Fitting a nanobody to the β-sheet of a DUF2218 protein

A β-sheet lined with threonine and glutamine poses an awkward chemical problem. Its polar groups are already well served by water, and a binder must compensate for each one it buries while also covering the nonpolar side chains scattered among them. The target here, a DUF2218 domain-containing protein from Moraxellaceae, presented such a surface, bordered by loops.

The target sequence was: MSVSTLQLSTEDAARIIKRLANHWRHKMTVSEQPQGTVFEFSPTATATLASDENTLKATLVIADEDADSAHEQQLKLQQVILSHINRMAGVDFDAQWQN

The starting nanobody was: QWQLVESGGGLVQAGGSLRLSCTASGFTIGPHLMAWYRQTAGNEREWVAFIITETVIRYAKSVKGRFTISRDNAKNTVYLQMNSLKPEDTAVYYCATFDLFRSPPPDLHWGQGTPVTVSS

Folding the sequences together gives this model.
């Protein structure tokens, strides 16, 4: 199991997350939970996006016991998530995933 | 201030069952990823199961179909029901969580562990 996190400074996090949920609900299970909006990308990959007043936080969990497969999924989805956040926000955030 | 306390470990015969409990204090478990790990002598801790939501629950291949993770948010407790136990399940079992609300890097918080011995 691997866990990585992303944190962005933005006052617009709730709107960005809502737009992502509307975009991705047609392709995957998307649910609202107390910890945030949960995106089930695959049986092995789940992301949780949460907002507060000034921050968007994302947590990516990869539940694959094959280390090479888990690493490939992690890199791919980190890129997918951040690029879609940038698209929904209309700006490119200068942010790095933490592994 | 965050504490996780495991209980319910012990000695059991192969084919038997045990239920582990992990009670949290200093935070509420509902918003967090809650996990069980285990460690055999001379090895690193390996994940066993985790729960993110009531519908996002995952198991290691070695325990799928035999173990069930659940939680009771009112009791601030996560459980591991272990059925059809095998000698290979002998380990110290740890409760763990990730703090989704703190800044990076992600911090794992661990309990002290509860030993499980499965005799043949």
């Amino acid at each position: 199991m691997s866990v990585s996190t992303l944190q962005l400074s933005t006052e617009d996090a709730a709107r960005i997350i809502k737009r992502l949920a509307n975009h991705w609900r047609h392709k995957m299970t998307v649910s609202e939970q107390p910890q945030g909006t949960v995106f089930e990308f695959s049986p092995t990959a789940t992301a949780t996006l949460a907002s507060d007043e000034n921050t968007l936080k994302a947590t990516l969990v990869i539940a694959d016991e094959d280390a090479d497969s888990a690493h490939e999924q992690q890199l791919k989805l980190q890129q997918v998530i951040l690029s879609h956040i940038n698209r929904m926000a209309g700006v490119d955030f200068d942010a790095q995933w933490q592994n | 201030q965050w504490q996780l306390v495991e209980s319910g470990g012990g000695l059991v015969q192969a084919g038997g069952s045990l239920r582990l409990s992990c009670t949290a204090s200093g935070f509420t478990i509902g918003p967090h990823l809650m996990a069980w790990y285990r460690q055999t002598a001379g090895n690193e801790r390996e994940w066993v199961a985790f729960i993110i939501t009531e519908t996002v629950i995952r198991y290691a291949k070695s325990v799928k179909g035999r173990f069930t993770i659940s939680r009771d948010n009112a009791k601030n407790t996560v459980y591991l029901q272990m059925n059809s136990l095998k000698p290979e399940d002998t380990a110290v079992y740890y409760c763990a969580t990730f703090d989704l609300f703190r800044s990076p890097p992600p911090d794992l918080h661990w309990g002290q562990g509860t030993p499980v011995t499965v005799s043949s």

None of these binders was made or assayed; structures and binding effects alike were computed.

In the starting model, the binder's first recognition loop, CDR1, lay against target Gln35. CDR2 covered target Glu40, Thr46 and Val61, CDR3 ran across the strands bearing target Val3, Thr5, Gln7 and Thr59, and framework aromatics met target Met1. Each variant was built from and compared with the template, meaning the best design up to that point.

Mutating Pro31 to Tyr in CDR1 of the binder raised predicted binding above that of the starting design. Proline had rested on target Gln35, whereas tyrosine reached target Gln33, perhaps because a broad ring pairs well with a flat amide. Binder Ile52 lost its backbone hydrogen bond to target Gln35 but met target Val38, and binder Thr55 gained a hydrogen bond to target Glu40. This variant became the template.

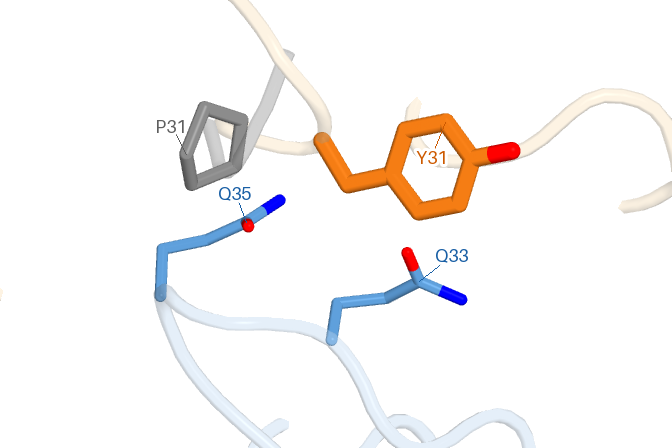
Pro31 to Tyr is shown near target Gln33 and Gln35, with the old binder laid onto the new pose, the old side chain gray, the new one orange and target residues blue. In every panel, a dashed line is a polar contact in that particular model; the discussion ignores those that don't recur across predictions.

With Tyr31 to Gln installed, the nanobody was predicted to be an inferior binder. The contact with target Gln33 gave way to a glancing approach to Pro34 and Gln35, and the binder shifted, recovering several contacts of the starting design. A flexible amide apparently made a poorer packing surface than the ring, and Tyr31 stayed.

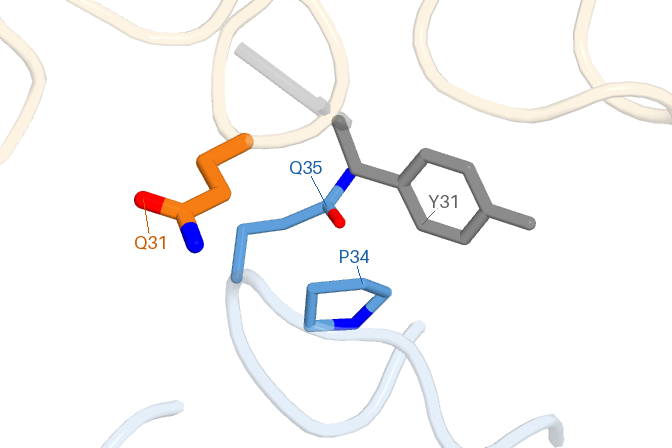
Tyr31 to Gln is overlaid in the new pose beside target Pro34 and Gln35.

The computed outcome of Leu33 to Tyr in CDR1, together with Pro105 to Leu in CDR3, was strongly negative for binding. Leu33 had sat against target Val61, while Pro105 only grazed target Thr5 and Gln98. The variant could not be placed reliably on the target. Tyrosine may have crowded a nonpolar contact, or losing proline may have loosened the loop, and both mutations were dropped.

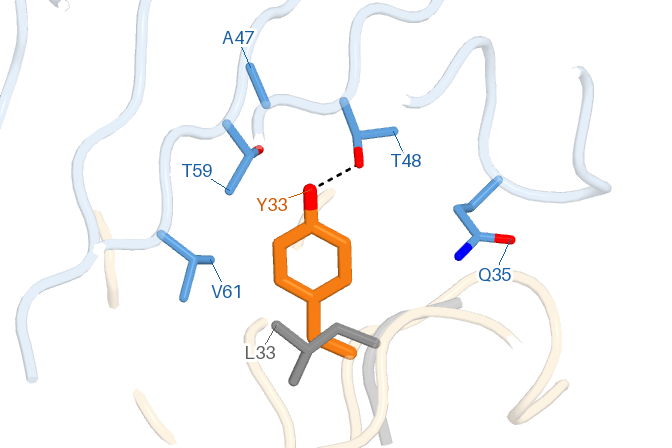
Leu33 to Tyr is shown among target Gln35, Thr48, Thr59 and Val61.

The binder bearing Val56 to Ile in CDR2 fell far short of the template in the predictions. Both side chains lay on target Glu40 and Thr46, but binder Ile52 and Thr53 lost contact with target Val38, and binder Tyr31 moved from target Gln33 to Pro34. The extra carbon may have displaced its neighbors, although these changes hardly explain so large a loss. Valine was retained.

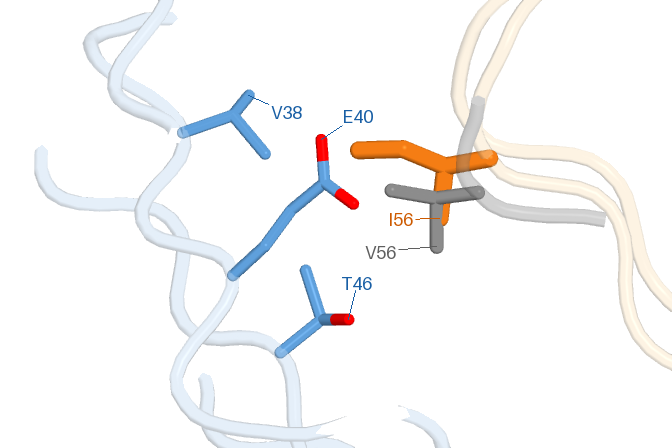
Val56 to Ile is shown with target Val38, Glu40 and Thr46.

Set against the template, the Phe98 to Ser variant in CDR3 was predicted to bind more weakly. The phenyl ring had covered target Val3, whereas serine found no lasting partner. The short side chain probably left that nonpolar patch exposed, and the template stood.

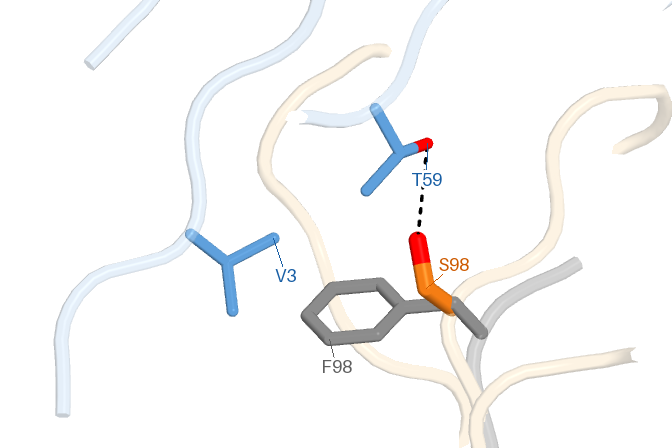
Phe98 to Ser is shown with target Val3 and Thr59.

The Ser103 to Thr variant, also in CDR3, was expected to bind about as strongly as the template. Either residue merely brushed target Lys57. Threonine preserves the small hydroxyl-bearing side chain, and its added methyl group seemed neither to fill nor to obstruct anything. Serine was kept.

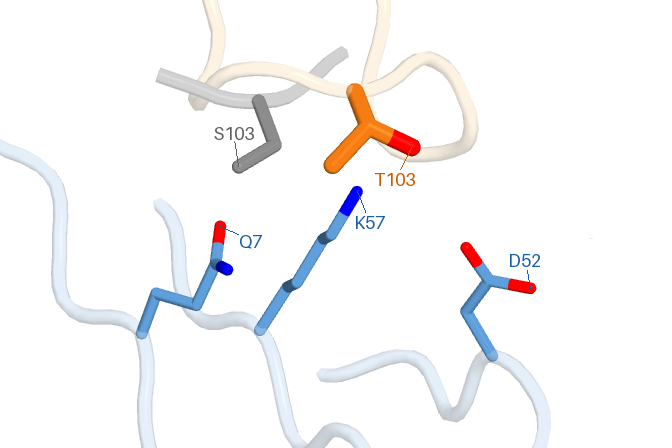
Ser103 to Thr is shown with target Gln7, Asp52 and Lys57.

Placing Phe101 to Glu and Arg102 to Asp in CDR3 sent predicted binding sharply down. Phe101 had leaned on target Ala50, and both original residues had made backbone hydrogen bonds to target Lys57. No dependable model of the new complex emerged. Acids might seem suited to a nearby lysine, but adjacent carboxylates repel each other and are costly to strip of water, which may have upset this segment. Neither was adopted.

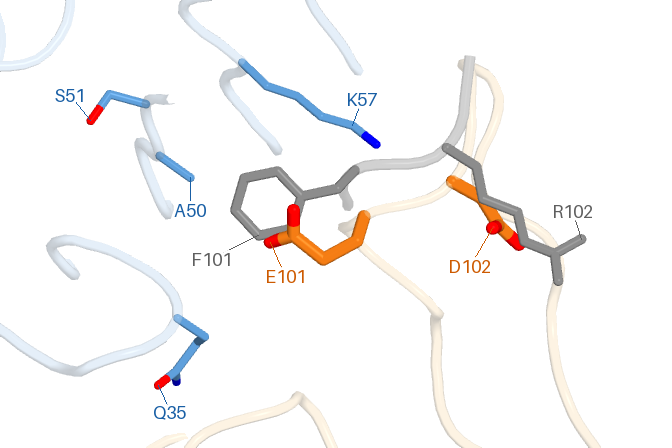
Phe101 to Glu and Arg102 to Asp are shown with target Gln35, Ala50 and Lys57.

With Tyr31 to Gln and Phe98 to Thr installed together, the modelled binder was inferior to the template. The rings had engaged target Gln33 and Val3, respectively, and neither replacement held a steady contact. The binder moved and its Arg58 formed a salt bridge with target Glu40, but this apparently did not repay the lost packing. Both rings stayed.

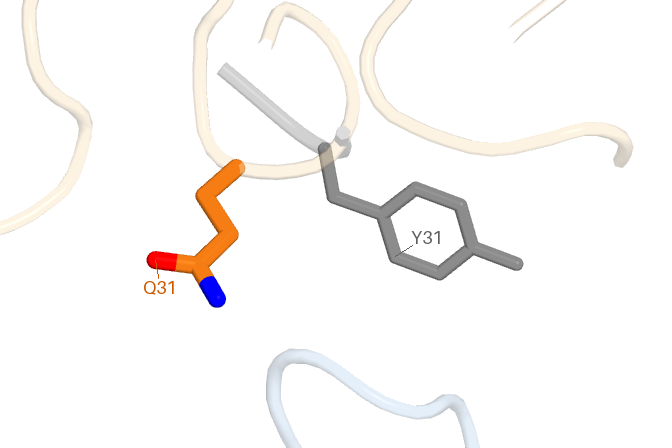
Tyr31 to Gln is overlaid in the new pose, with no target residue near enough to be drawn.

For Leu100 to Tyr with Pro106 to Leu, both in CDR3, the computed result was negative for binding. Leu100 had only skimmed the sheet, while tyrosine settled on target Gln35 and Thr59. Leucine at 106 kept proline's contact with target Thr5 and added Val3. More contact thus brought no predicted benefit, possibly because the loop lost proline's rigidity or because binder Tyr31 and Ile52 left target Gln33 and Val38. The pair was set aside.

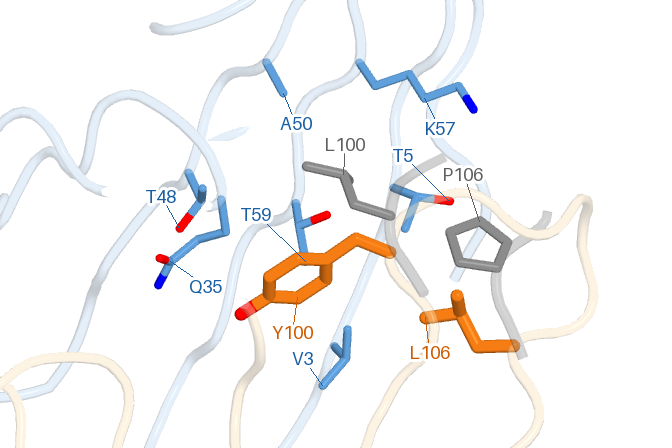
Leu100 to Tyr and Pro106 to Leu are shown with target Val3, Thr5, Gln35 and Thr59.

The binder bearing Phe50 to Trp in CDR2 and Ser103 to Lys in CDR3 was predicted to underperform the template by a wide margin. Phe50 had fitted against target Met1, Val61 and Ala63, and Ser103 had lain at the edge of target Lys57. The variant's position on the target was uncertain. The indole may have been too large for that nonpolar cluster, or the new lysine may have been repelled by the target's own. Neither was kept.

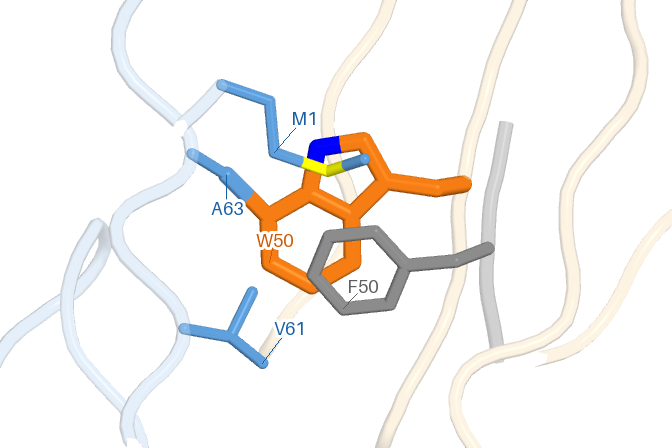
Phe50 to Trp is shown with target Met1, Val61 and Ala63.

Compared with the template, the variant combining Gly30 to Ile in CDR1 and Phe101 to Arg in CDR3 was predicted to bind more tightly. Glycine had scarcely reached target Gln35, whereas isoleucine supplied a hydrocarbon surface for target Pro34. Arginine gave up phenylalanine's packing on target Ala50 and its backbone hydrogen bond to Lys57, touching the target only lightly. As the binder shifted, its Tyr31 moved onto target Pro34, its Leu33 met target Met1, and its Ile52 regained the backbone bond to target Gln35. Covering Pro34 was a plausible source of the gain, but neither mutation was examined alone. Both entered the template.

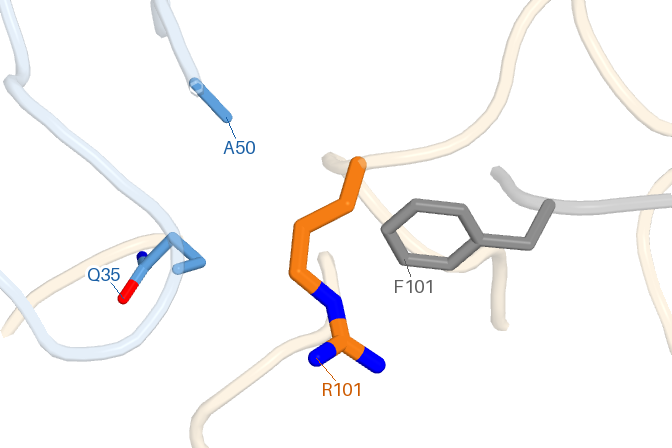
Phe101 to Arg is overlaid in the new pose beside target Gln35 and Ala50.

The Thr53 to Lys variant in CDR2 was expected to bind much less strongly. Threonine had nestled against target Gln33 and Val38, and with lysine no trustworthy arrangement of the complex was found. A long, charged side chain probably could not be housed where the compact one had fitted, so Thr53 remained.

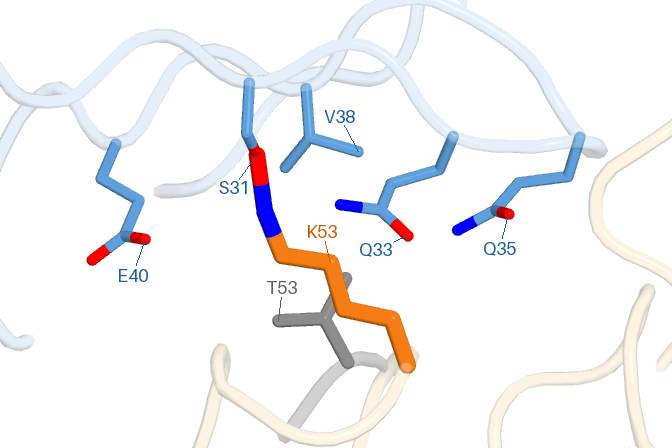
Thr53 to Lys is shown with target Gln33, Gln35, Val38 and Glu40.

Changing Phe98 to His in CDR3 raised predicted binding greatly. Histidine lay on target Val3 just as phenylalanine had, but the surroundings adjusted. Binder Tyr37, Leu100 and Pro104 gained contacts with target Met1, Thr48 and Gln7, respectively, while binder Ser103 and Pro105 eased away from target Thr5. A smaller, more polar ring may have covered the valine while better suiting the nearby threonines and letting the loop settle. This variant became the template.

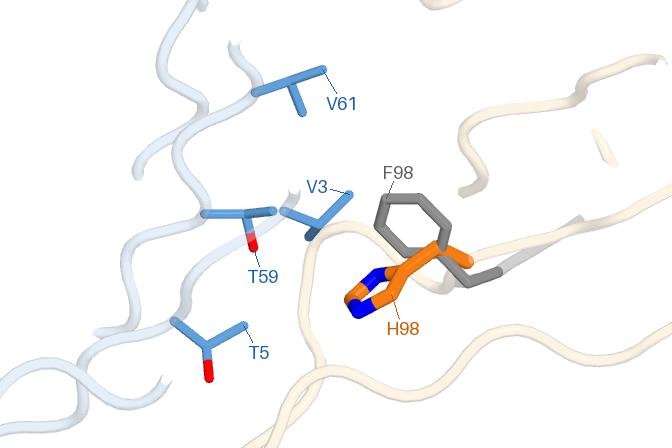
Phe98 to His is shown with target Val3, Thr5, Thr59 and Val61.

With Pro106 to Tyr installed in CDR3, the nanobody was a poorer binder in the calculation. Proline had by now come to span target Val3, Thr5, Gln98 and Asn99, and tyrosine kept only Val3. Binder Leu33 and Tyr37 also lost their hold on target Met1. The compact, rigid proline seemed better suited to the place where the target's two ends meet, and it was retained.

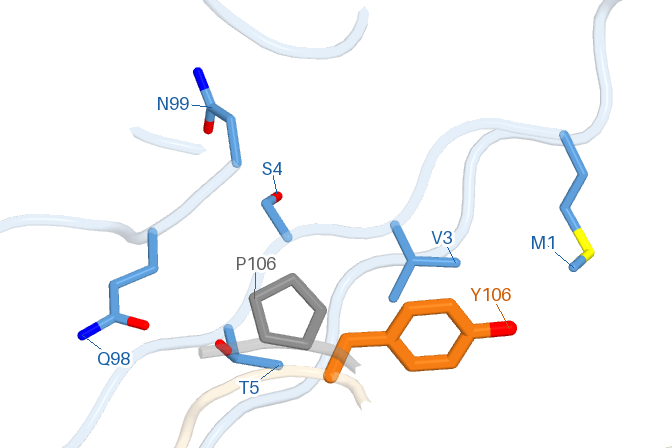
Pro106 to Tyr is shown with target Val3, Thr5, Gln98 and Asn99.

The computed effect of Ile30 to Val in CDR1 with His98 to Leu in CDR3 was heavily negative for binding. The new residues still touched target Pro34 and Val3, respectively, so their direct contacts did not explain the loss. Elsewhere, binder Tyr37 and Trp47 left target Met1, and binder Ser103 and Pro105 moved back toward the target's first strand. Leucine may have failed to seat CDR3 as histidine did, though the shorter side chain at 30 could also have contributed. The template was unchanged.

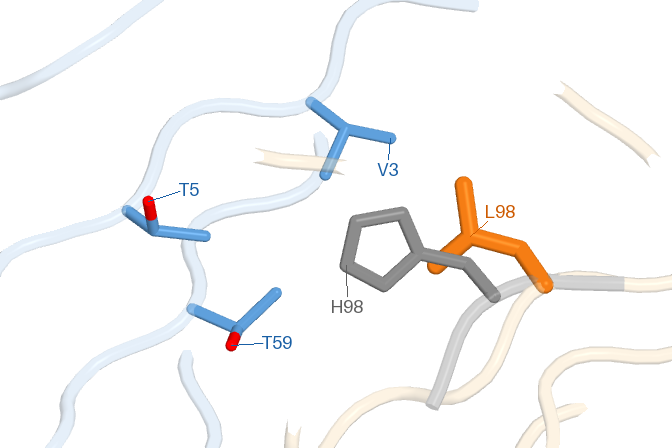
His98 to Leu is shown with target Val3, Thr5 and Thr59.

The binder bearing Ile52 to Thr in CDR2 and Pro106 to Asn in CDR3 performed far below the template in the predictions. Threonine preserved the backbone hydrogen bond to target Gln35 but lost isoleucine's packing on Thr46. Asparagine formed hydrogen bonds to target Thr5 and Gln98 while surrendering proline's contacts with Val3 and Asn99. Such bonds largely replace bonds to water and probably could not offset the lost nonpolar contact. Both mutations were discarded.

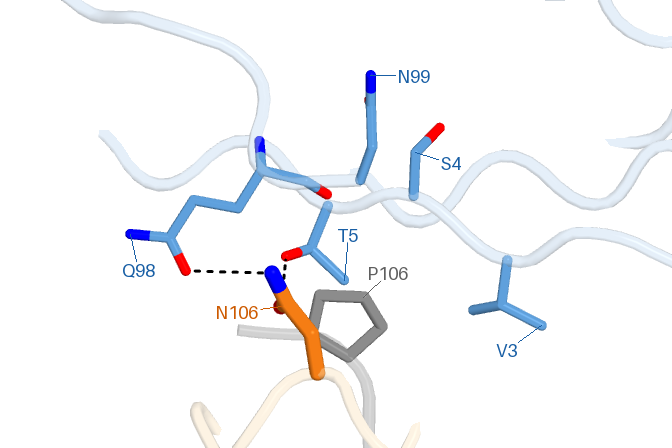
Pro106 to Asn is shown with target Val3, Thr5, Gln98 and Asn99.

Relative to the template, the Arg101 to Gly variant in CDR3 was predicted to bind far more weakly. In this template, arginine lay along target Gln35 and made a backbone hydrogen bond to Lys57. Glycine only grazed target Ala50 and Lys57, and binder Pro106 came away from target Gln98 and Asn99. Removing the side chain likely cost packing and made the loop more mobile. Arg101 was kept.

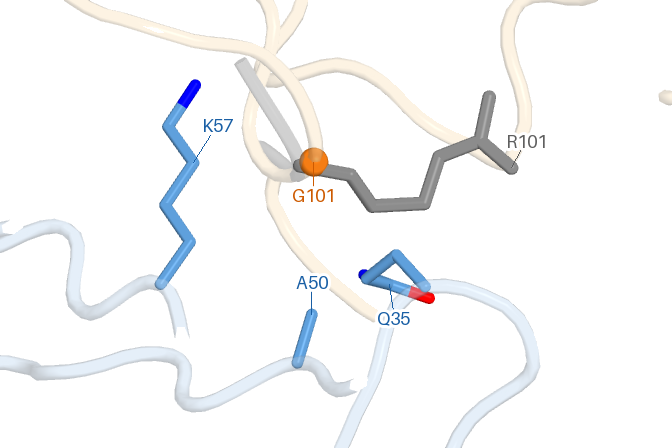
Arg101 to Gly is shown with target Gln35, Ala50 and Lys57.

The variant with Leu100 to His and Pro105 to Asn, both in CDR3, was expected to bind about as strongly as the template. Histidine retained leucine's contacts with target Gln35 and Thr48 but left Thr59, its backbone hydrogen bond moving to target Lys57. Asparagine, like proline, stayed at the fringe of target Thr5 and Gln98. The exchanges appeared to balance, and the pair was not carried forward.

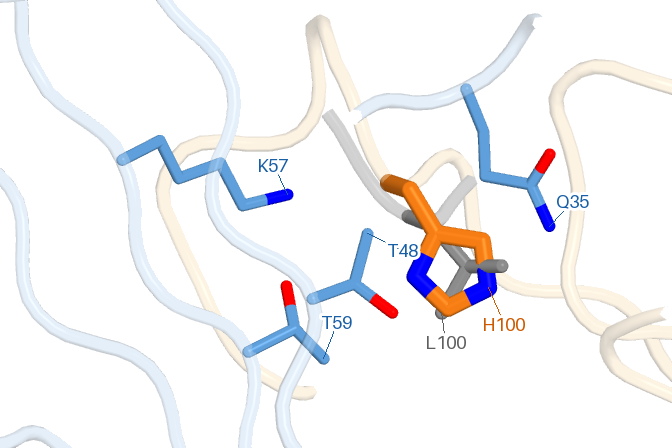
Leu100 to His is shown with target Gln35, Thr48, Lys57 and Thr59.

The best design overall therefore carried Gly30 to Ile, Pro31 to Tyr, Phe98 to His and Phe101 to Arg. It was predicted to bind far better than the starting nanobody, and its interface was modelled with confidence.

Its sequence was: QWQLVESGGGLVQAGGSLRLSCTASGFTIIYHLMAWYRQTAGNEREWVAFIITETVIRYAKSVKGRFTISRDNAKNTVYLQMNSLKPEDTAVYYCATHDLRRSPPPDLHWGQGTPVTVSS

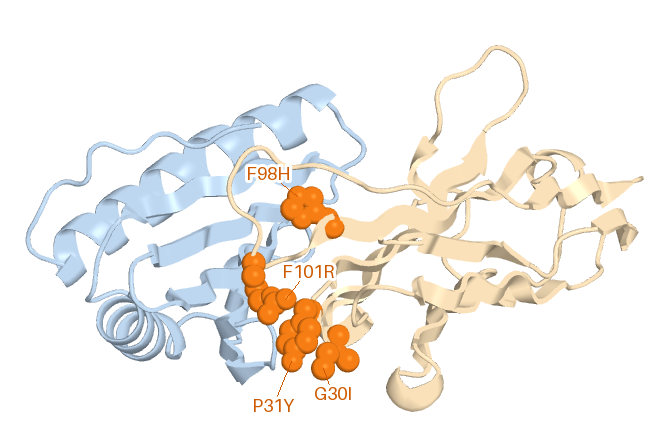
The whole final complex is shown with the target pale blue, the binder pale orange and the side chains that differ from the start as orange spheres.

Taken together, the predictions favored a binder that covered the target's scattered nonpolar groups with closely fitting side chains. Binder Leu33, Tyr37, Trp47, Phe50 and Leu108 gathered around the patch formed by target Met1, Val61 and Ala63. In CDR1, an aromatic ring at 31 was preferred, and it shared target Pro34 with the aliphatic Ile30. CDR2 did best with its original branched residues, Ile52, Thr53 and Val56, while binder Arg58 supplied a salt bridge to target Glu40.

In CDR3, the predictions favored histidine at 98 over target Val3, a substantial side chain such as arginine at 101 with its backbone bonded to target Lys57, and proline at 106. They tolerated threonine at 103, and histidine at 100 together with asparagine at 105. They argued against lengthening the side chains at 53 or 56, giving up the rings at 31 or 98, stripping 101 to glycine, or replacing Pro106. Larger aromatics at 33 or 50 and acids at 101 and 102 also looked best avoided, although that evidence came only from paired mutations.